A review of binder designs against the winged helix domain of DprA

The target is the winged helix domain of DprA from Lentisphaerota, a protein best known for helping incoming DNA through natural transformation. The binder is a 63-residue minibinder, and each variant below is built on the best sequence so far, called the parent sequence. All structures here are computer models, and the binding effects are predictions scored from those modelled interfaces, not laboratory measurements.

Target sequence: MEEFEFLPELAPAHNLKVIDGHGVKDESDLAALKLDEDECRIIGLLKNGDASADSLSAEAGIGTGKLLSLLMKMEMKKLISQLPGKRFSLRK
Starting binder sequence: PSEENVTEEDLKEFYKNIVETLKEEEKKAGGKGALDRLWRIFLPYIRELIRLKRILERKKRAS

Co-folded model of the target and the binder:
């Protein structure tokens, strides 16, 4: 029986505190994220114009959870910008 | 058509990636001012995570 503890009330400050306290993850999870086909596909789609996360998920054939993770990381790398209304565009 | 084929594995992976990314960016920034900016970027993703979790819970009860 595998359970996840999603704490919706892990709101702003407490989540960051967990990061500060104790790292549970390993680098093995990061090994595949260099120049992913998915990242290239998302960039290609955004070259056609701004798109929503739902649209990108459908067009790229990527699950919503995985897509959001990719978009978040791409935004951190300054490849894309988030617009109001859950839309994304290539960084200007 | 139902596009929200959300699984517990998807949510676990998403949450794990959020935590790892926050930790990496906090190390790079080395300060609390950067955390405030990072928080603003991450908040929409956390909201979506919570939304997807509620959808999954509803599906579990509705089955």
């Amino acid at each position: 029986m595998e359970e996840f503890e999603f704490l919706p009330e892990l709101a702003p400050a407490h989540n960051l505190k967990v990061i500060d306290g104790h790292g549970v993850k390993d680098e093995s999870d990061l090994a595949a994220l260099k120049l992913d086909e998915d990242e290239c596909r998302i960039i290609g789609l955004l070259k056609n114009g701004d798109a929503s996360a739902d649209s990108l998920s459908a067009e790229a054939g990527i699950g919503t959870g995985k897509l959001l993770s990719l978009l978040m990381k791409m935004e951190m790398k300054k490849l894309i910008s988030q617009l109001p209304g859950k839309r994304f565009s290539l960084r200007k | 058509p139902s596009e929200e084929n959300v699984t517990e594995e998807d949510l676990k992976e998403f949450y794990k990636n959020i935590v790892e990314t926050l930790k990496e960016e906090e190390k790079k920034a080395g300060g609390k001012g950067a955390l405030d900016r990072l928080w603003r970027i991450f908040l929409p993703y956390i909201r979506e995570l919570i939304r997807l979790k509620r959808i999954l819970e509803r599906k579990k009860r509705a089955s």

In the starting model, two binder helices lie against the target. On helix 1, Phe14 sits against target Gly65, Leu68 and Ser69, Asn17 hydrogen-bonds to target Ser69, and Ile18 and Thr21 both meet target Met72. On helix 2, Leu38, Ile41 and Phe42 gather around target Met76, while Tyr45 spans target Leu68, Leu71, Met72 and Phe88 and hydrogen-bonds to target Glu75. Binder Glu48 forms a salt bridge with target Lys86. Two binder arginines sit near positive charge: Arg37 by target Lys78 and Arg51 by target Lys86. Pro44 rests on target Gln82.

The first variant is P1S/L22Y. Pro1, in the N-terminal loop, and Leu22, on helix 1, have no steady partner on the target. The variant scores above the parent, so both mutations are carried forward. Tyr22 now rests on target Leu10, while Ser1 only grazes target Asp54. The larger aromatic ring probably helps by reaching a nonpolar residue that Leu22 did not, but the whole pose also shifts and the two mutations are not separated.

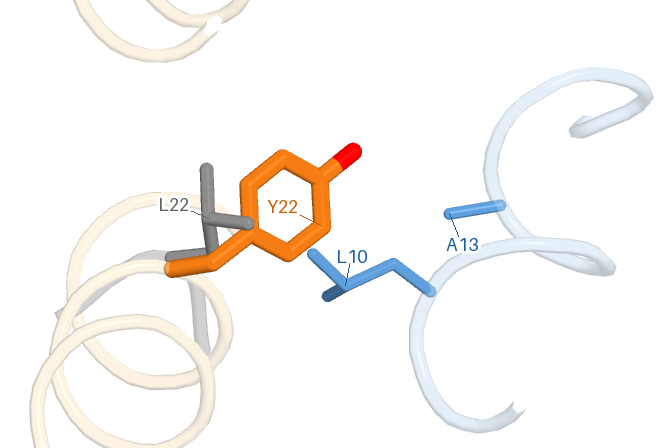
Close-up of L22Y with target Leu10 and Ala13, the old side chain in gray, the new one in orange and the target's residues in blue. Throughout, dashed lines are the polar contacts of just the one model drawn; some don't hold up in repeat predictions, and the text doesn't count them.

L49T/L52G changes two leucines on helix 2. In the parent sequence, Leu49 lies against target Phe6, and Leu52 lightly meets target Thr64 and Leu68. By the score the variant is far inferior, and the parent sequence stays. The model no longer settles on a trustworthy arrangement, so no new contacts can be read. Both mutations remove nonpolar bulk, which may be the cause, though the pair cannot be split.

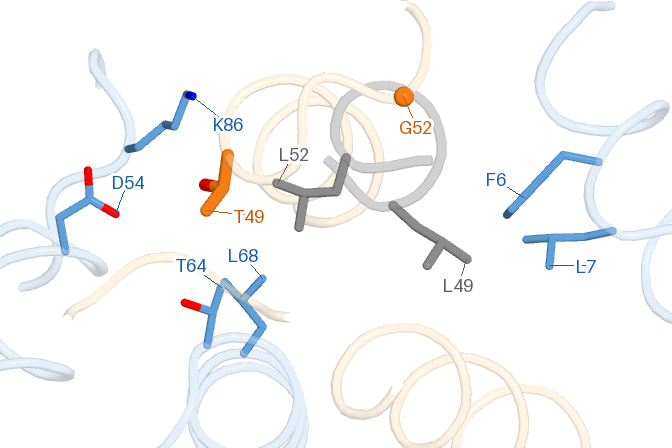
Close-up of L49T/L52G, laid onto the earlier pose, with target Phe6, Leu7, Asp54, Thr64, Leu68 and Lys86.

Y15F/K32H touches both helices. Tyr15 on helix 1 contacts target Leu7 and Glu9 and hydrogen-bonds to Glu9; Lys32, at the start of helix 2, has no steady partner. The pair is predicted to be harmless, scoring level with the parent, which is kept. Phe15 loses the tyrosine's contacts, and His32 gains none. Arg37 also moves away from the like charge of target Lys78, which may offset some of the loss.

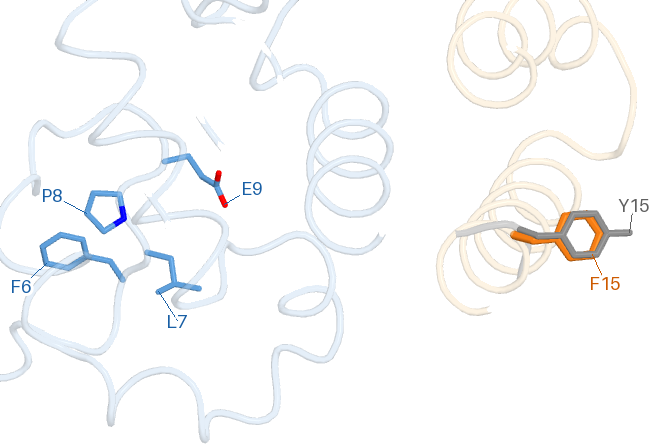
Close-up of Y15F with target Phe6, Leu7, Pro8 and Glu9.

L38W/I41Y puts two aromatic residues on helix 2. Leu38 packs against target Met76, and Ile41 against target Glu75 and Met76. The variant is expected to be a much weaker binder, and neither mutation is kept. Its interface is not modelled with confidence. Two larger side chains may be too much for the space around Met76, but which one matters more is unknown.

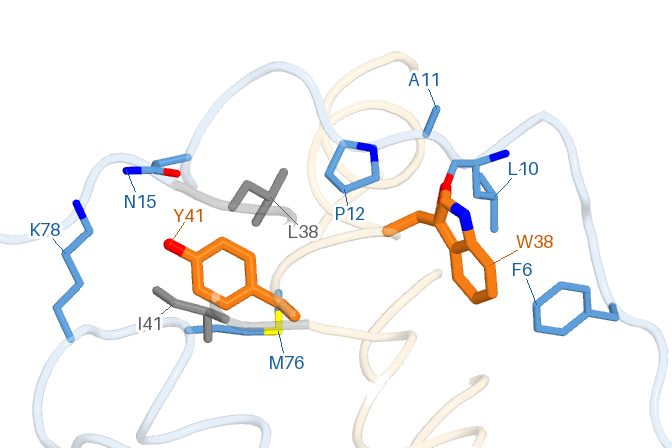
Close-up of L38W/I41Y with target Phe6, Leu10, Ala11, Pro12, Asn15, Met76 and Lys78.

S2P/D10E works at the N-terminal end. Ser2, in the loop, hydrogen-bonds to target Asp54, and Asp10, on helix 1, only brushes target Gly65. The variant is superior by the score, and both mutations join the parent sequence. Pro2 now lies against target Asp54, Ser57 and Ala58, and its backbone hydrogen-bonds to Thr64. Glu10 packs on Gly65's neighbor Gly63, and its side chain hydrogen-bonds to the backbone of Thr64. The longer acidic side chain probably reaches what aspartate could not, but the gain belongs to the pair.

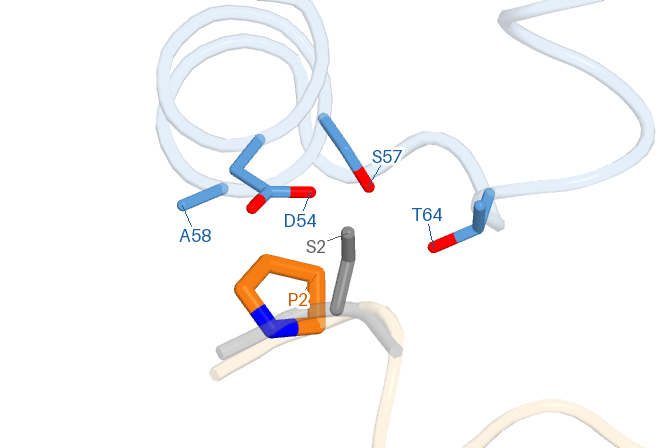
Close-up of S2P, with the old binder laid onto the new pose, and target Asp54, Ser57, Ala58 and Thr64.

N17K/L52F changes one residue on each helix. Asn17 packs on target Ser69 and Lys73 and hydrogen-bonds to Ser69; Leu52 packs on target Thr64. Together the mutations are predicted to be very harmful, and the parent sequence stands. No dependable pose remains to inspect. A lysine placed near target Lys73 would bring like charges together, a plausible part of the problem, though L52F may contribute as well.

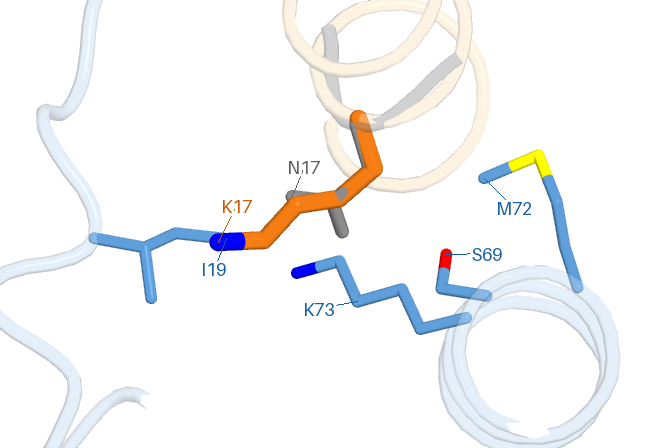
Close-up of N17K, laid onto the earlier pose, with target Ile19, Ser69, Met72 and Lys73.

P2D is a single mutation in the N-terminal loop, where Pro2 packs on target Asp54, Ser57 and Ala58 and its backbone bonds to Thr64. The variant scores below the parent and is not kept. Asp2 sits close to target Asp54, and the proline's contacts are gone. Two negative charges side by side likely repel. The pose shifts too, and Pro44 loses target Gln82.

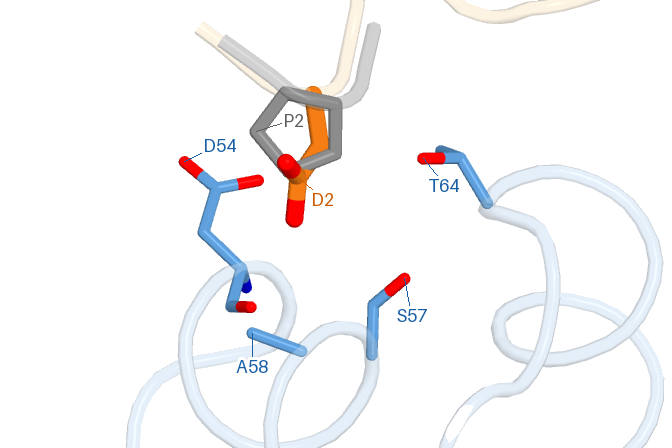
Close-up of P2D, with the old binder laid onto the new pose, and target Asp54, Ser57, Ala58 and Thr64.

E9Q/L49V pairs helix 1 with helix 2. Glu9 has no steady contact, while Leu49 packs on target Leu7. The variant is expected to be a weaker binder, so the parent sequence carries on. Gln9 still touches nothing, and Val49 loses Leu7, perhaps because it is shorter. Glu48 and Leu52 also lose their contacts with target Lys86 and Thr64, so the effect is not confined to position 49.

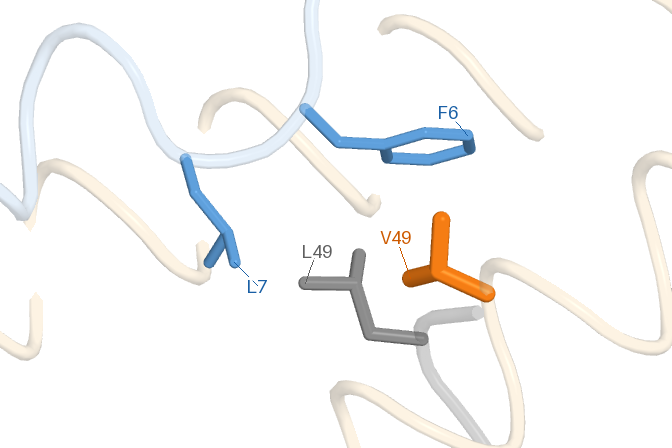
Close-up of L49V with target Phe6 and Leu7.

P2L/E10S/K28E makes three changes. Pro2 and Glu10 hold the contacts gained earlier around target Asp54, Gly63 and Thr64, and Lys28, on helix 1, has no steady partner. The score is about the same as the parent's, and none of the three is adopted. Leu2 packs on target Ala53, Asp54 and Thr64, with backbone hydrogen bonds to Asp54 and Thr64. Ser10 makes only faint contact, and Glu28 none. Leucine, like proline, is nonpolar, which may be why the loop keeps its hold.

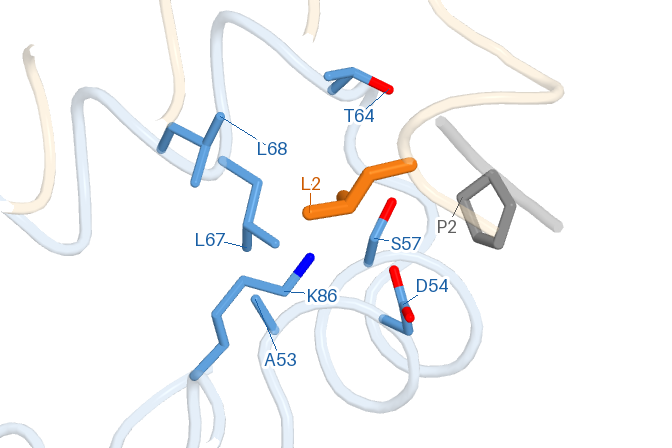
Close-up of P2L, with the old binder laid onto the new pose, and target Ala53, Asp54, Ser57, Thr64, Leu67, Leu68 and Lys86.

Y15F/F42S alters one aromatic residue on each helix. Tyr15 packs on target Leu7, and Phe42 on target Met72 and Met76. By the score this variant is far inferior, and the parent sequence is unchanged. The modelled interface cannot be trusted in detail. Y15F was tolerated earlier beside K32H, so suspicion falls on the swap of a large nonpolar ring for a small polar serine, though F42S is not tested alone.

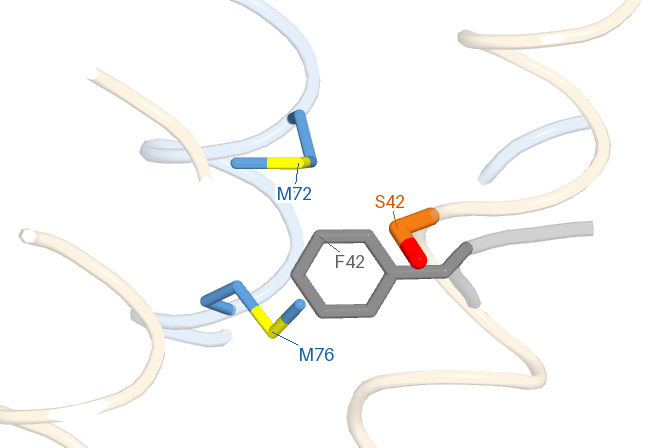
Close-up of F42S with target Met72 and Met76.

E10K/Y15L/Y45R combines three mutations. Glu10 hydrogen-bonds to the backbone of target Thr64, Tyr15 packs on target Leu7, and Tyr45, on helix 2, packs on target Leu71, Met72 and Phe88 while hydrogen-bonding to Glu75. The result is predicted to be strongly harmful, and all three are dropped. No firm pose emerges. Replacing Tyr45 gives up an aromatic ring among nonpolar residues, a likely cost, but the three effects cannot be separated.

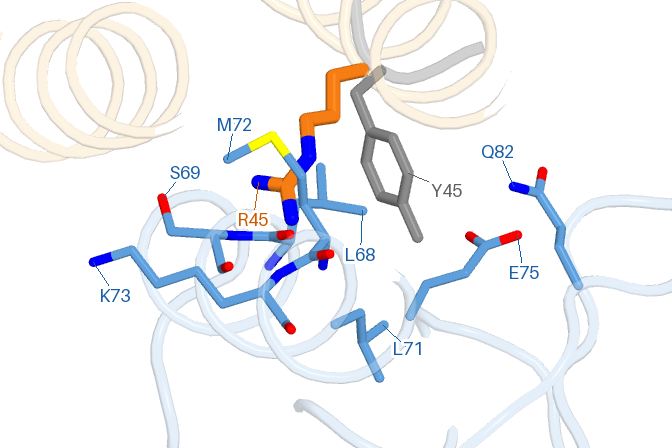
Close-up of Y45R, laid onto the earlier pose, with target Leu68, Ser69, Leu71, Met72, Lys73, Glu75 and Gln82.

K28R/L38N changes Lys28, which has no steady contact, and Leu38, which packs on target Met76. The variant scores on a par with the parent, which remains in place. Arg28 is still without a partner, and Asn38 still packs on Met76. That retained contact may explain why the smaller, polar side chain is tolerated.

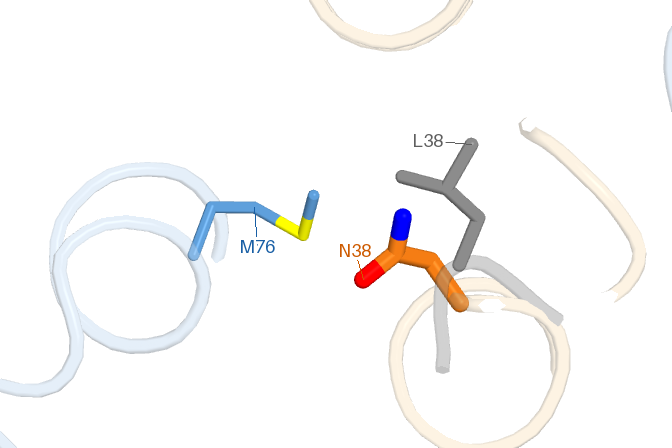
Close-up of L38N, with the old binder laid onto the new pose, and target Met76.

E48K reverses a charge on helix 2, where Glu48 packs on target Lys86. It is predicted to be harmless but no improvement, and the parent sequence is retained. Lys48 turns up against target Leu68 instead, and Arg51 is no longer close to Lys86. Easing that like-charge contact may balance the loss of Glu48's.

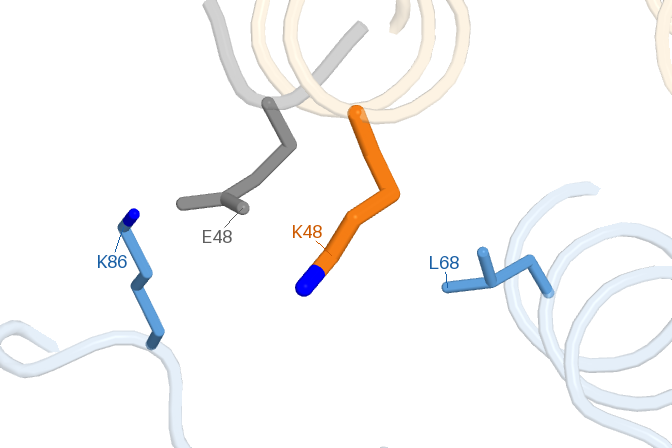
Close-up of E48K with target Leu68 and Lys86.

P44R is another single mutation on helix 2, at a proline that packs on target Gln82. The variant scores far above the parent, and Arg44 is carried forward. It forms a salt bridge with target Glu75, hydrogen-bonds to Gln82 and still packs there. Opposite charges meeting at Glu75 are the likely reason. The pose shifts as well: Arg37 gains a hydrogen bond to the backbone of Glu75, while Asn17 loses its contacts with Ser69 and Lys73.

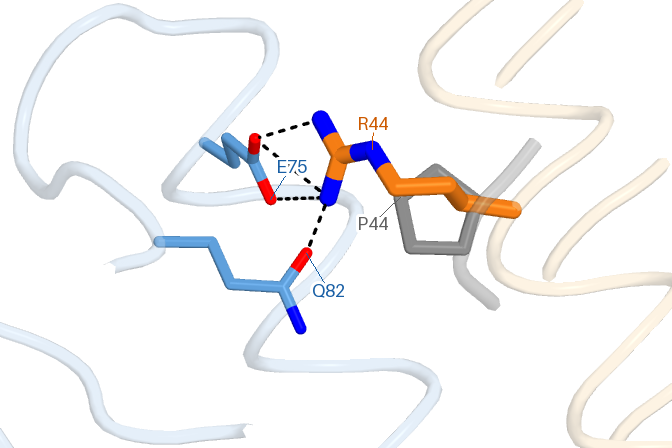
Close-up of P44R, with the old binder laid onto the new pose, and target Glu75 and Gln82.

E10F acts alone on helix 1, where Glu10 packs on target Gly65 and its side chain hydrogen-bonds to the backbone of Thr64 and Gly65. The variant is inferior by the score, and Glu10 stays. Phe10 still packs on Gly65, but its nonpolar ring cannot replace those hydrogen bonds, which probably accounts for some of the drop. Phe14 also loses Gly65, and Pro2 moves from Asp54 to Thr64 and Leu68.

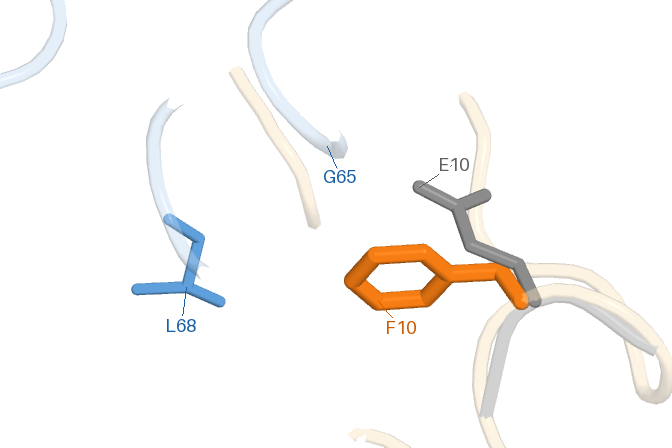
Close-up of E10F, with the old binder laid onto the new pose, and target Gly65 and Leu68.

R44Y/R51Y replaces two arginines on helix 2. Arg44 holds the salt bridge with target Glu75 and the hydrogen bond to Gln82; Arg51 sits near the like charge of Lys86. This variant is expected to be a far weaker binder, and both arginines remain. Tyr44 keeps only the packing on Gln82, and Tyr51 has slight contact with Lys86. Losing the charge pair with Glu75 is the likeliest cause, although R51Y is not tested separately.

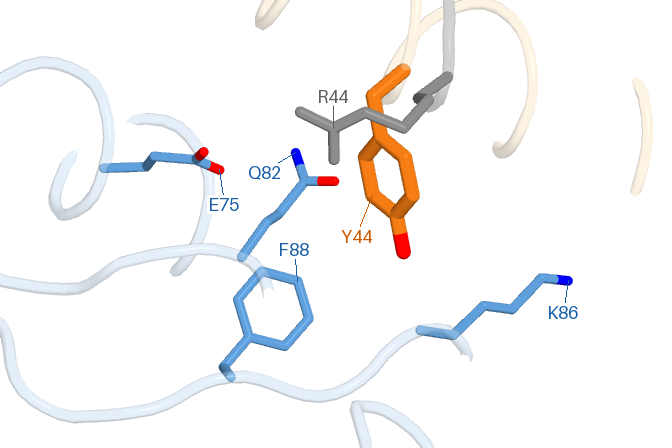
Close-up of R44Y with target Glu75, Gln82, Lys86 and Phe88.

N17D/L38A/S63Q spans both helices and the C-terminal end. Asn17 now makes only light contact with target Ser69, Leu38 packs on target Met76, and Ser63 touches nothing steadily. The variant is superior by the score, and all three mutations enter the parent sequence. Asp17 hydrogen-bonds to Ser69 and packs on it, Ala38 keeps Met76, and Gln63 finds no partner. Ser1 and the backbone of Glu3 each gain a hydrogen bond to target Asp54. The firmer hold on Ser69 may help, but the credit cannot be divided.

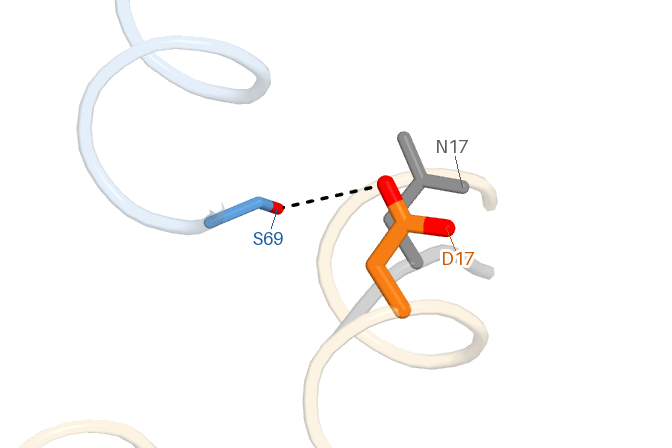
Close-up of N17D with target Ser69.

S1P/P2S exchanges the first two loop residues. Ser1 hydrogen-bonds to target Asp54, while Pro2 packs on Asp54, Ser57 and Ala58 and its backbone bonds to Thr64. The pair is predicted to be very harmful, and the parent sequence holds. Pro1 has no steady contact. Ser2 hydrogen-bonds to Asp54 and Thr64 but loses the proline's packing, and Glu3 loses its contacts with the same two residues. This broader loosening of the loop is the probable reason.

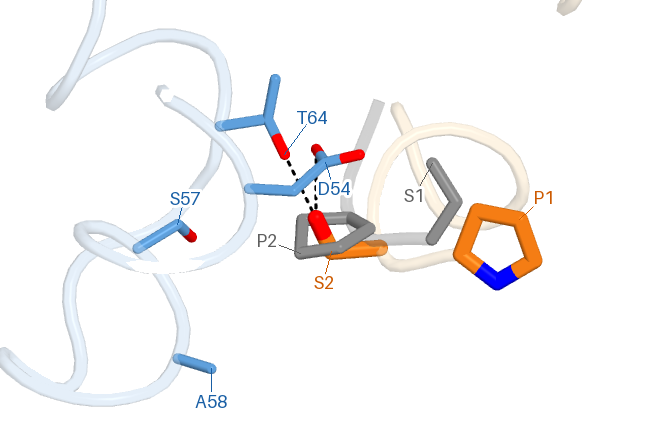
Close-up of S1P/P2S with target Asp54, Ser57, Ala58 and Thr64.

The best design overall is therefore the variant that brought in N17D/L38A/S63Q, which also carries P1S, S2P, D10E, L22Y and P44R. It scores far above the starting design.

Final binder sequence: SPEENVTEEELKEFYKDIVETYKEEEKKAGGKGALDRAWRIFLRYIRELIRLKRILERKKRAQ

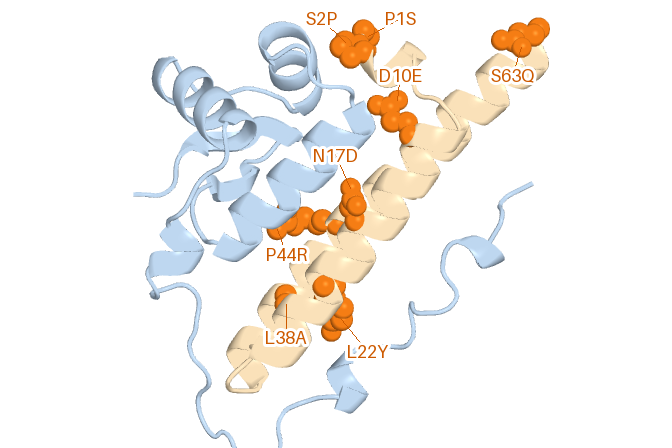
The whole final complex, with the target in pale blue, the binder in pale orange and the side chains that differ from the start shown as orange spheres.

What the predictions favor is a binder that matches this target's surface patch by patch. The clearest case is position 44, which faces target Glu75 and Gln82. An arginine there is strongly favored over proline, and the pair that replaced it with tyrosine fared far worse. At position 2, by target Asp54, Ser57, Ala58 and Thr64, a compact nonpolar residue is favored. Aspartate alone is worse there, leucine is tolerated in company, and serine fares badly when Ser1 is lost too. At position 10, glutamate suits the exposed backbone of Thr64 and Gly65 better than phenylalanine.

Other lessons rest on combined mutations. Position 17, near target Ser69 and Lys73, seems to suit a small polar or acidic side chain, and lysine is a risk. Around Met76, position 38 accepts asparagine or alanine, whereas tryptophan appears only in a failed pair. Large nonpolar or aromatic residues look worth keeping at 42 and 45, and leucine at 49 and 52, since every variant that changed them scored lower. Tyr22 arrived with an improvement, yet it has no listed contact in the final model, so its value is uncertain.

Some positions allow more freedom. Reversing the charge at 48 costs nothing in the predictions, and changes at 28 came with no clear penalty. The things to avoid are negative charge beside Asp54, added positive charge beside Lys73, and the loss of nonpolar bulk where helix 2 meets the target.